# A nanobody on the helical face of a Campylobacter nucleotidyltransferase

A leucine presents its greasy side chain among the acidic and polar residues of a helix. It marks the site at which a 124-residue nanobody is designed to meet the target, a nucleotidyltransferase family protein from Campylobacter sputorum, or possibly one domain of it. Every structure and binding effect described here comes from calculation, and none from measurement.

Target sequence: MLTKDDILKYLSEIKPLLQKDGIKEIGLFESYAIGEEETNSDVDLVVFTEKEFLDRLKGIDCILYFENLREKISKDLNKPVDLVKVFQKKN

Starting nanobody: QVKLEESGGGLVQAGGSLRLSCAASERSINSRATAWFRQAPGAEREFVAVIFWYRGRTYYADSVKGRFTISRDNAKVTVYLQMNNLKREDTAVYFCAVVRGLGPLTRPEAYAYWGQGTQVTVSS

The two are predicted to dock like this:
């Protein structure tokens, strides 16, 4: 059974790849984060971007990047995944 | 190694329709995002459409949105591109490709496996 610790370990393993693409941080929230997950629970993740992310990935490229990321994580964890995206700007 | 084969191209009058097929050699492609690109003479390959495995989401370049539909048949291990209301500017060699990893999916460099292409020629 997939646990909070399993997810956090996975996230730590992929974080360097994401940071190379301009993702500052990725975190777990909702049911898995508080240990209330059920068999059919989604894995809920929040993604914080570096400021420069939008300078390189605009329009449809930004949308496609996150759809692809969701697909990768869902496949790797064998669970439905939701991503909440937070785009950060300087100032 | 995944082999991809495009088919269904040909000569068609403007306003007409064609359906392209991208058949894959291995079922592993059924769980990977697959895209269509096109290349007109003297141009770089241009993103057309992509279909994701997860929830079957689809996305299109602005130039083809509303006219083209990408779809998948997992039993046949095949991805399709239905092209309606074809225009002269749609003339190109069409390629299917499978996503390599993360990165800008409108760029050809984001894709690992490519077919040989199928020619679509739209006459006015």
């Amino acid at each position: 059974m997939l646990t909070k610790d399993d997810i956090l370990k996975y996230l730590s393993e992929i974080k360097p790849l994401l940071q190379k693409d301009g993702i500052k941080e990725i975190g777990l929230f909702e049911s898995y984060a508080i240990g209330e997950e059920e068999t059919n629970s989604d894995v809920d993740l929040v993604v914080f971007t570096e400021k420069e992310f939008l300078d390189r990935l605009k329009g449809i490229d930004c949308i496609l990047y996150f759809e692809n990321l969701r697909e990768k994580i869902s496949k790797d964890l064998n669970k439905p995944v939701d991503l909440v995206k937070v785009f950060q700007k300087k100032n | 190694q995944v082999k991809l084969e495009e088919s269904g191209g040909g000569l068609v009058q403007a306003g007409g329709s064609l359906r392209l097929s991208c058949a894959a050699s291995e079922r592993s492609i059924n769980s990977r995002a697959t895209a269509w690109f096109r290349q007109a003479p003297g141009a770089e390959r241009e993103f057309v459409a992509v279909i994701f495995w997860y929830r079957g989401r689809t996305y299109y370049a602005d130039s083809v949105k509303g006219r083209f539909t990408i779809s998948r048949d997992n039993a046949k291990v095949t991805v399709y591109l239905q092209m309606n209301n074809l225009k002269r500017e749609d003339t190109a060699v069409y390629f299917c490709a499978v996503v390599r990893g993360l990165g800008p999916l409108t760029r050809p460099e984001a894709y690992a496996y490519w077919g040989q292409g199928t020619q679509v020629t739209v006459s006015s």

Residues are numbered sequentially along each chain, without an antibody numbering scheme. The target's leucine is L64, and the nanobody surrounds it with framework F47, CDR2 residues V50, F52 and Y59, and CDR3 residue L105. Farther along the helix, backbone groups of CDR1 and CDR2 hydrogen-bond to the target's E71. Each candidate is built from the best design so far and compared with it. Substitutions are always in the nanobody.

## 1. W53→A

W53 in CDR2 rests against the target's E71 and hydrogen-bonds to it through the backbone. With alanine in its place, computed binding is essentially unchanged, and tryptophan stays. A53 loses the side-chain contact but keeps the hydrogen bond, which suggests that the indole ring adds little.

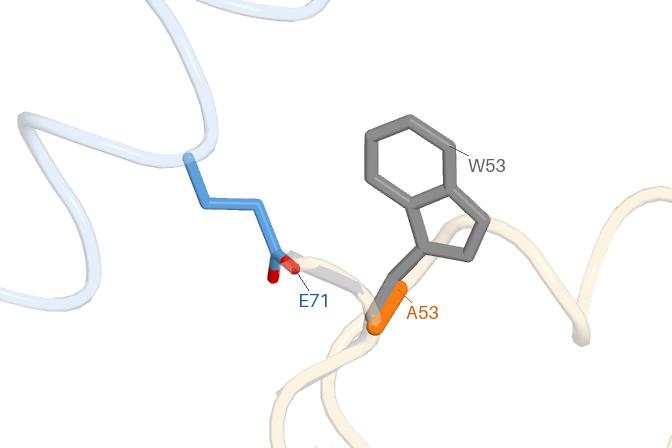
W53→A beside the target's E71, with the old side chain in gray, the new one in orange and target residues in blue. Each close-up shows one of several predicted models, with close polar atoms joined by dashes; the description keeps to bonds found in a majority of the models.

## 2. P104→T

P104 in CDR3 touches L57, a loop residue of the target. Threonine here is predicted to strengthen binding, and this candidate becomes the best design so far. T104 reaches both L57 and the target's D61, while nanobody T106 stops packing against D61 but still hydrogen-bonds to it. A partly polar side chain may suit this border between a leucine and an acid, and removing proline may also let the loop settle differently.

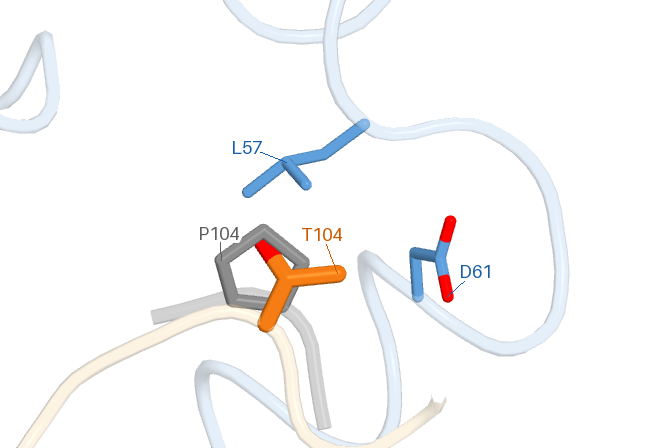
P104→T with the target's L57 and D61.

## 3. Y59→N and V99→R

Y59 in CDR2 lies across the target's I63, L64 and E67, and now also hydrogen-bonds to E67. V99 in CDR3 only grazes the target's N68. Changing both makes the modelled interaction much weaker, so neither substitution is kept. The candidate has no reliable placement on the target. Loss of the aromatic surface or crowding by arginine could each be responsible.

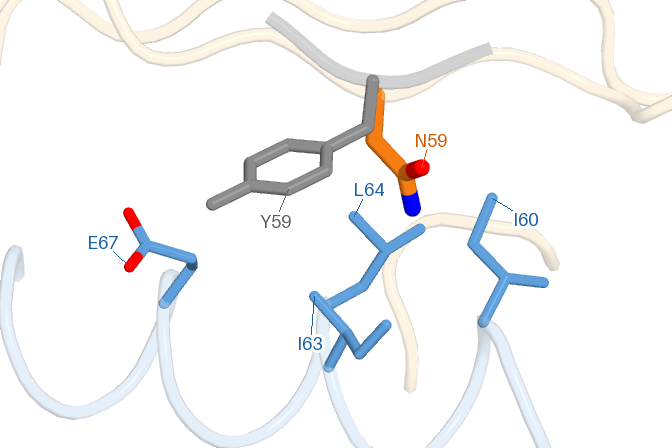
Y59→N, laid onto the earlier design's pose, with the target's I60, I63, L64 and E67.

## 4. L105→V

L105 in CDR3 sits against the target's L64 and N68. Shortening it to valine is expected to reduce affinity greatly, and leucine is retained. The model no longer settles on a binding arrangement. Valine is also hydrophobic but branches closer to the backbone, so this position probably needs leucine's reach and shape.

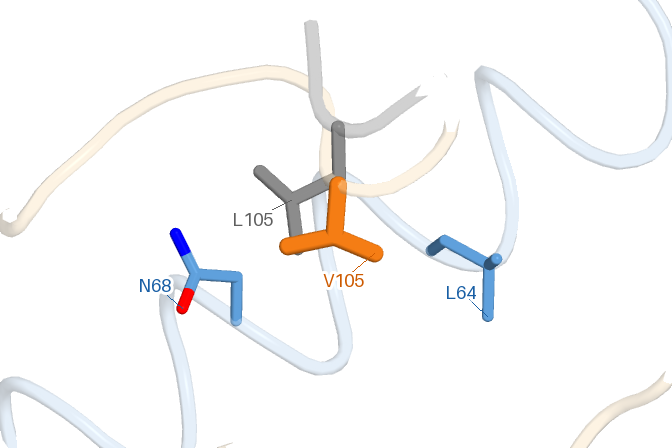
L105→V with the target's L64 and N68.

## 5. T106→V

The CDR3 residue T106 hydrogen-bonds to the target's D61. Computed binding goes down sharply with valine, which is not adopted. V106 touches D61 without bonding to it, and a new contact between nanobody W53 and the target's K75 does not compensate. Valine has nearly threonine's shape, with a methyl in place of the hydroxyl, so the lost hydrogen bond is the likely cause.

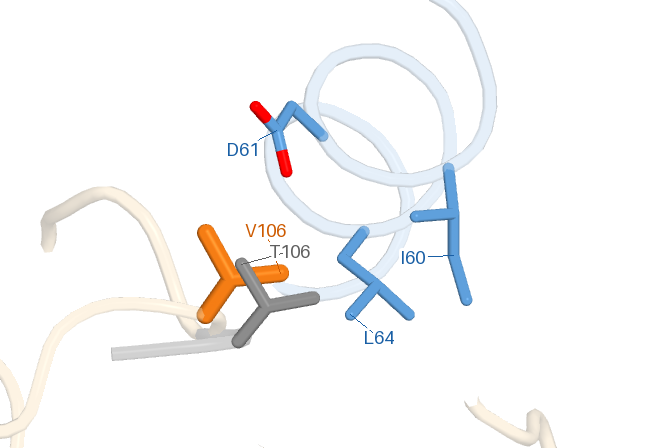
T106→V with the target's I60, D61 and L64.

## 6. W53→S and R57→S

In CDR2, W53 offers the target's E71 a backbone hydrogen bond, and R57 lies near the like-charged R70 of the target. Two serines leave predicted affinity about level and are not carried forward.

S53 adds a side-chain hydrogen bond to E71, and S57 just brushes the target's E67. In CDR1, A33 regains a backbone bond to E71, while S31 loses a bond to the target's K75. These changes may offset one another, or each may matter little.

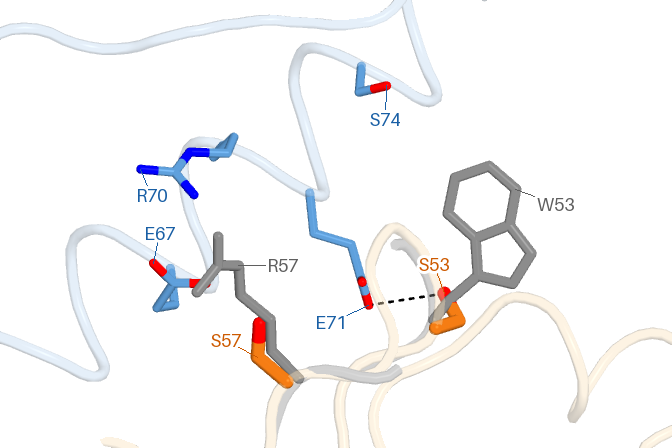
W53→S and R57→S with the target's E67, R70, E71 and S74.

## 7. F52→Y and R57→H

F52 in CDR2 spans the target's L64, E67, N68 and E71, while R57 sits close to the target's R70. Together, tyrosine and histidine are predicted to weaken binding severely, and both are dropped. No dependable complex emerges. An added hydroxyl may not fit where F52 meets the helix, although the histidine could also contribute.

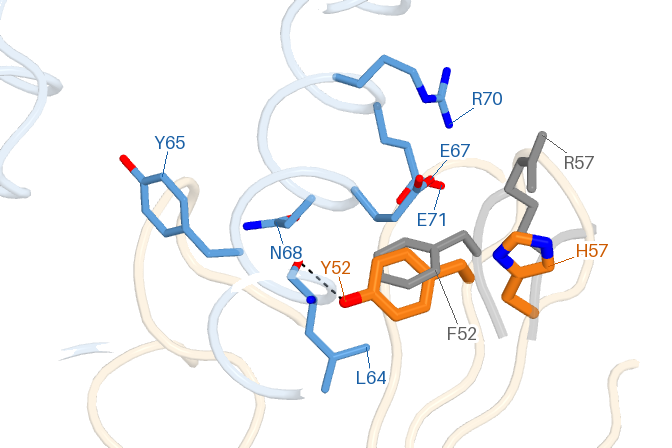
F52→Y and R57→H with the target's L64, Y65, E67, N68, R70 and E71.

## 8. Y59→S

This candidate changes only Y59, which covers the target's I63, L64 and E67 and hydrogen-bonds to the last of these. The modelled interaction gets far weaker, so tyrosine remains.

S59 scarcely reaches I63 and L64. Contacts appear elsewhere, from nanobody A33, Y54 and R57 to the target's E71, V81 and E67 respectively, but do not make up the loss. The large ring seems necessary to cover this hydrophobic patch, and its removal could also account for candidate 3.

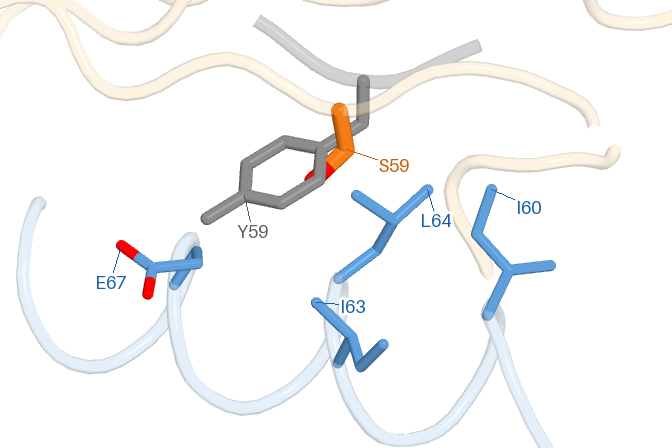
Y59→S with the target's I60, I63, L64 and E67.

## 9. F52→Y and R57→Y

F52, lying along the target helix from L64 to E71, again becomes tyrosine, as does R57 near the target's R70. A large drop in affinity is expected, and the pair is set aside. The nanobody's position on the target becomes uncertain. F52→Y is the stronger suspect, since it is shared with candidate 7 and serine was tolerated at 57. It is never tested alone, however, and rings at 57 might be unfavorable too.

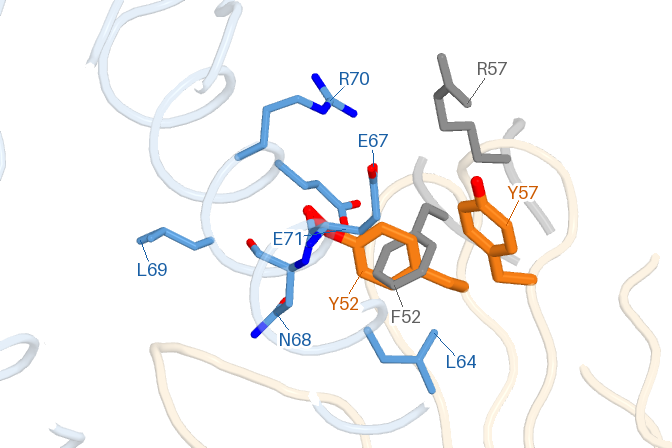
F52→Y and R57→Y with the target's L64, E67, N68, L69, R70 and E71.

## 10. W53→S and G101→S

W53 in CDR2 and G101 in CDR3 use their backbones to hydrogen-bond to the target's E71 and N68, respectively. Serine at both positions makes no clear difference to computed binding, and the best design so far stands.

Both backbone bonds survive, and S53 adds a side-chain bond to E71. Meanwhile nanobody R32 approaches the like-charged K75 of the target, S31 loses its bond to K75, and Y54 leaves the target's P80. Positions that bind through the backbone appear able to accept a small side chain.

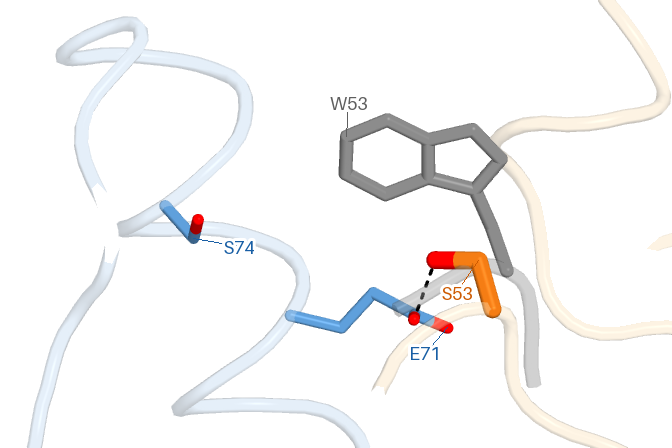
W53→S with the target's E71 and S74.

## 11. S31→R and T106→E

S31 in CDR1 hydrogen-bonds to the target's K75, and T106 to the target's D61. With arginine and glutamate installed, computed binding falls steeply, and neither is retained. The model cannot place this candidate with confidence. Each substitution sets a charge beside a like charge, so repulsion is plausible at either site.

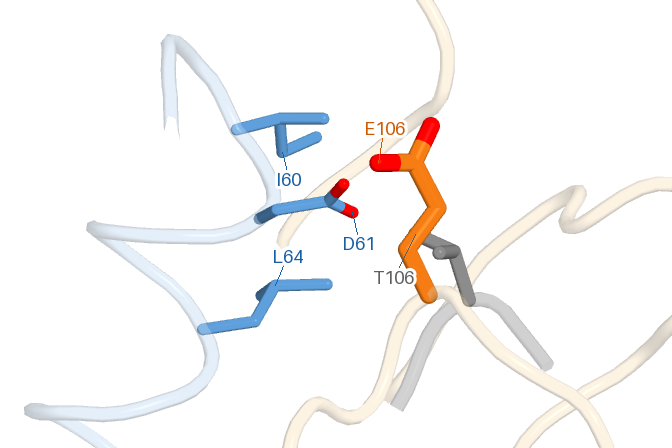
T106→E with the target's I60, D61 and L64.

## 12. L105→K and T106→S

These CDR3 neighbors do different jobs: L105 contacts the target's L64 and N68, while T106 hydrogen-bonds to its D61. The pair of substitutions is predicted to weaken binding greatly and goes no further. No trustworthy pose is found. Serine keeps a hydroxyl, so the charged lysine beside L64 is the likelier problem, though the effects are not separated.

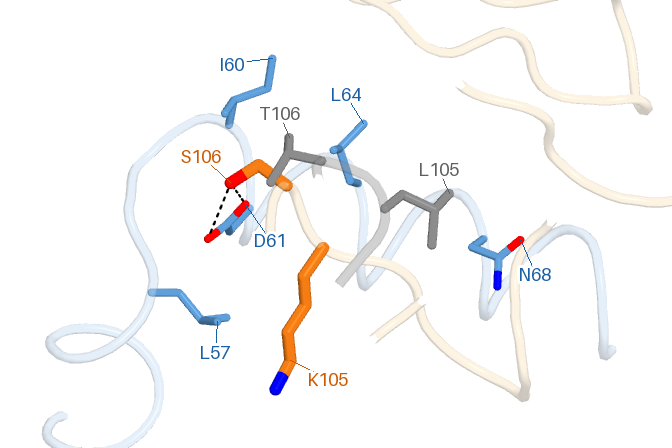
L105→K and T106→S with the target's L57, I60, D61, L64 and N68.

## 13. W53→V and V99→T

W53 has its backbone bond to the target's E71, and V99 makes only glancing contact with the target's N68. The modelled interaction gets weaker, and both original residues stay.

V53 keeps the bond and also leans on E71, T99 has no consistent partner, and nanobody S31 loses its bond to the target's K75. These modest shifts do not clearly explain the decline, and either substitution might disturb its own loop.

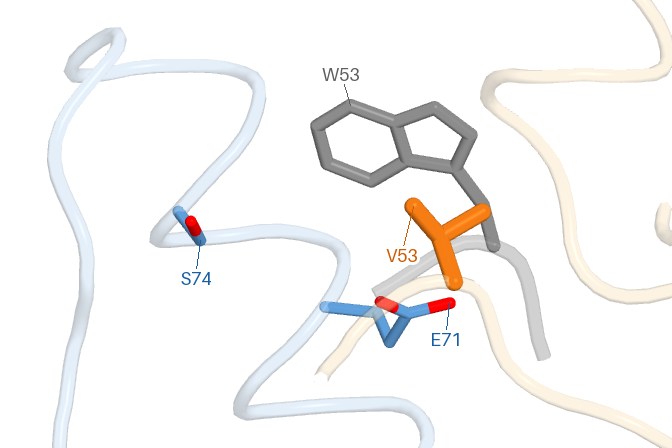
W53→V with the target's E71 and S74.

## 14. Y54→L

Y54 in CDR2 hydrogen-bonds through its backbone to the target's E71 and rests its ring on the target's P80. Leucine is expected to enhance affinity, and it joins T104 in the best design so far.

L54 preserves the backbone bond and lies against E71 instead of P80. Nanobody R57 gains contact with the target's E67, while S31 loses its bond to K75. The smaller side chain may fit better along the glutamate's methylene groups, helping CDR2 sit against the helix.

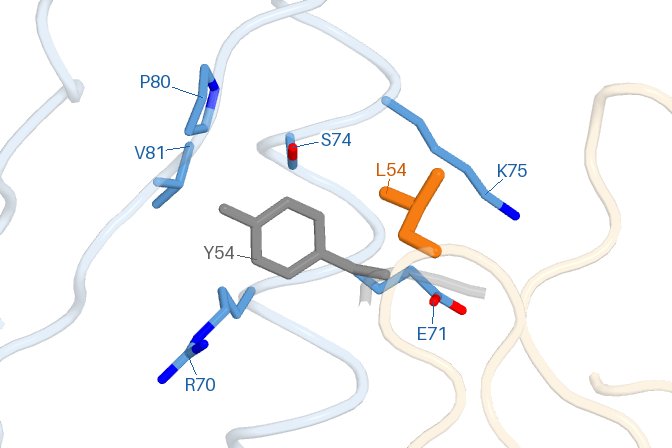
Y54→L with the target's R70, E71, S74, K75, P80 and V81.

## 15. T104→L and L105→Q

In CDR3, T104 contacts the target's L57 and D61, and L105 contacts its L64 and N68. Computed binding goes down a long way when both change, so the loop is left as it was.

L104 only skims D61, and Q105 only skims D61 and L64, although nanobody T106 now presses against D61. Both substituted positions lose their close fit. A polar amide probably suits L64 poorly, but position 104 may share responsibility.

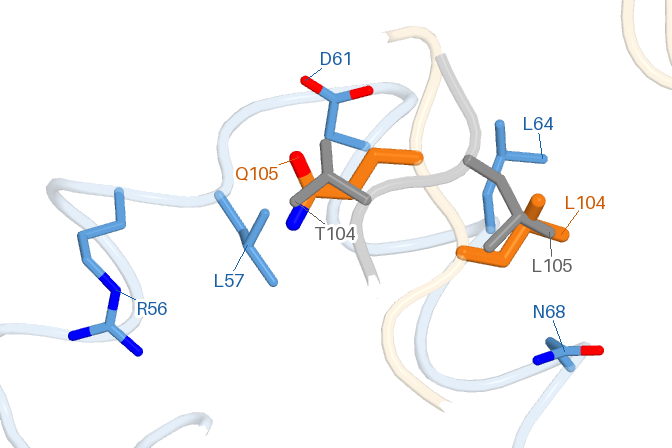
T104→L and L105→Q with the target's R56, L57, D61, L64 and N68.

## 16. S31→E and W53→N

S31 now makes only faint contact with the target's K75, and W53 retains its backbone bond to the target's E71. The modelled interaction is about as strong with glutamate and asparagine, and neither is taken up. E31 still barely reaches K75, and N53 keeps the backbone bond. Opposite charges apparently offer little here without a close approach.

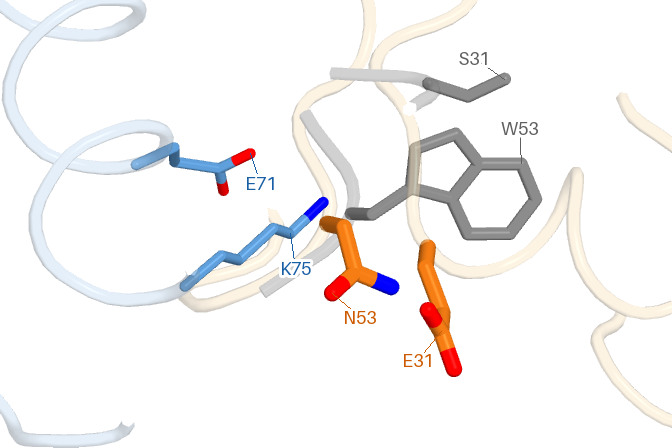
S31→E and W53→N with the target's E71 and K75.

## 17. V50→I and W53→G

V50 in CDR2 touches the target's L64, while W53 bonds to the target's E71 through the backbone. Computed binding goes up with isoleucine and glycine, and both enter the best design so far.

The contact partners are unchanged, so they do not reveal the cause. Isoleucine's extra carbon may fill space beside L64, and glycine may ease the backbone into a better bonding geometry. Neither substitution can be credited alone.

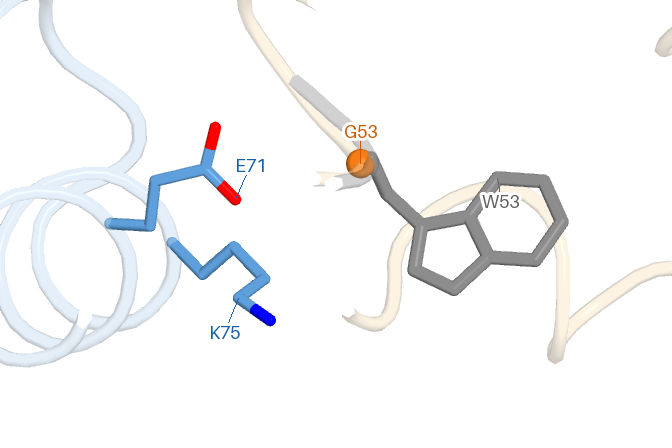
W53→G with the target's E71 and K75.

## 18. L105→E

L105, still against the target's L64 and N68, is exchanged for glutamate. Affinity is expected to fall heavily, and leucine is kept. The model finds no convincing way to dock this candidate. A carboxylate is probably costly to bury against L64, especially with the target's acidic D61 nearby.

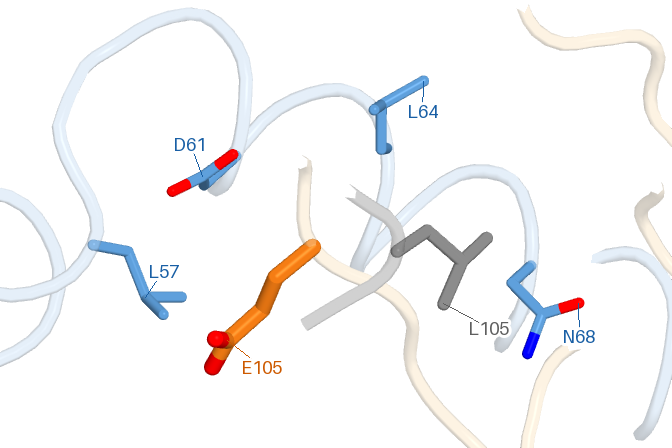
L105→E with the target's L57, D61, L64 and N68.

## What the predictions favor

The best design overall is candidate 17, which carries V50→I, W53→G, Y54→L and P104→T. Its predicted binding is far stronger than that of the starting nanobody, and its interface is modelled with confidence.

Final nanobody: QVKLEESGGGLVQAGGSLRLSCAASERSINSRATAWFRQAPGAEREFVAIIFGLRGRTYYADSVKGRFTISRDNAKVTVYLQMNNLKREDTAVYFCAVVRGLGTLTRPEAYAYWGQGTQVTVSS

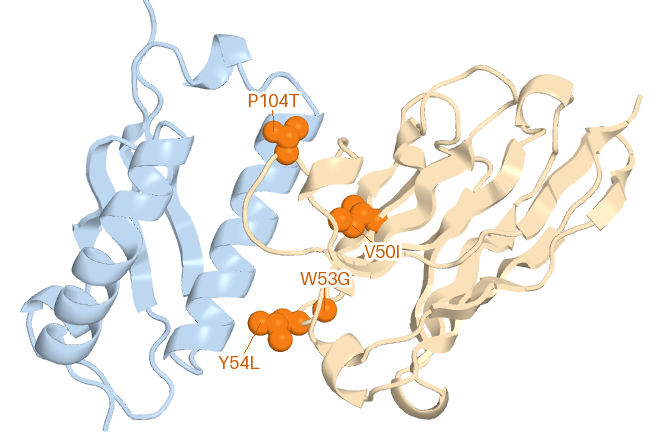
The whole final complex, with the target in pale blue, the nanobody in pale orange and side chains that differ from the start as orange spheres.

The predictions favor a closely fitted hydrophobic cover for the target's L64, supplied by nanobody F47, I50, F52, Y59 and L105. The clearest requirements are leucine at 105, where even valine falls short, and a large ring at 59. Phenylalanine is the safer choice at 52. Nanobody L102 adds contact with the target's L17, L69 and K72, although it, like F47, was never varied.

Around this core, the target's D61 calls for a hydrogen-bonding side chain at 106, and threonine is preferred to proline at 104. The target's E71 and N68 are held by backbone hydrogen bonds from CDR2 and G101, respectively. Position 53 therefore needs no bulky side chain, and leucine is preferred to tyrosine at 54.

The predictions argue against shortening 105 or making it polar or charged, shrinking 59, and removing the hydroxyl at 106. More tentatively, they discourage a hydroxyl on the ring at 52 and new like charges beside the target's D61 or K75.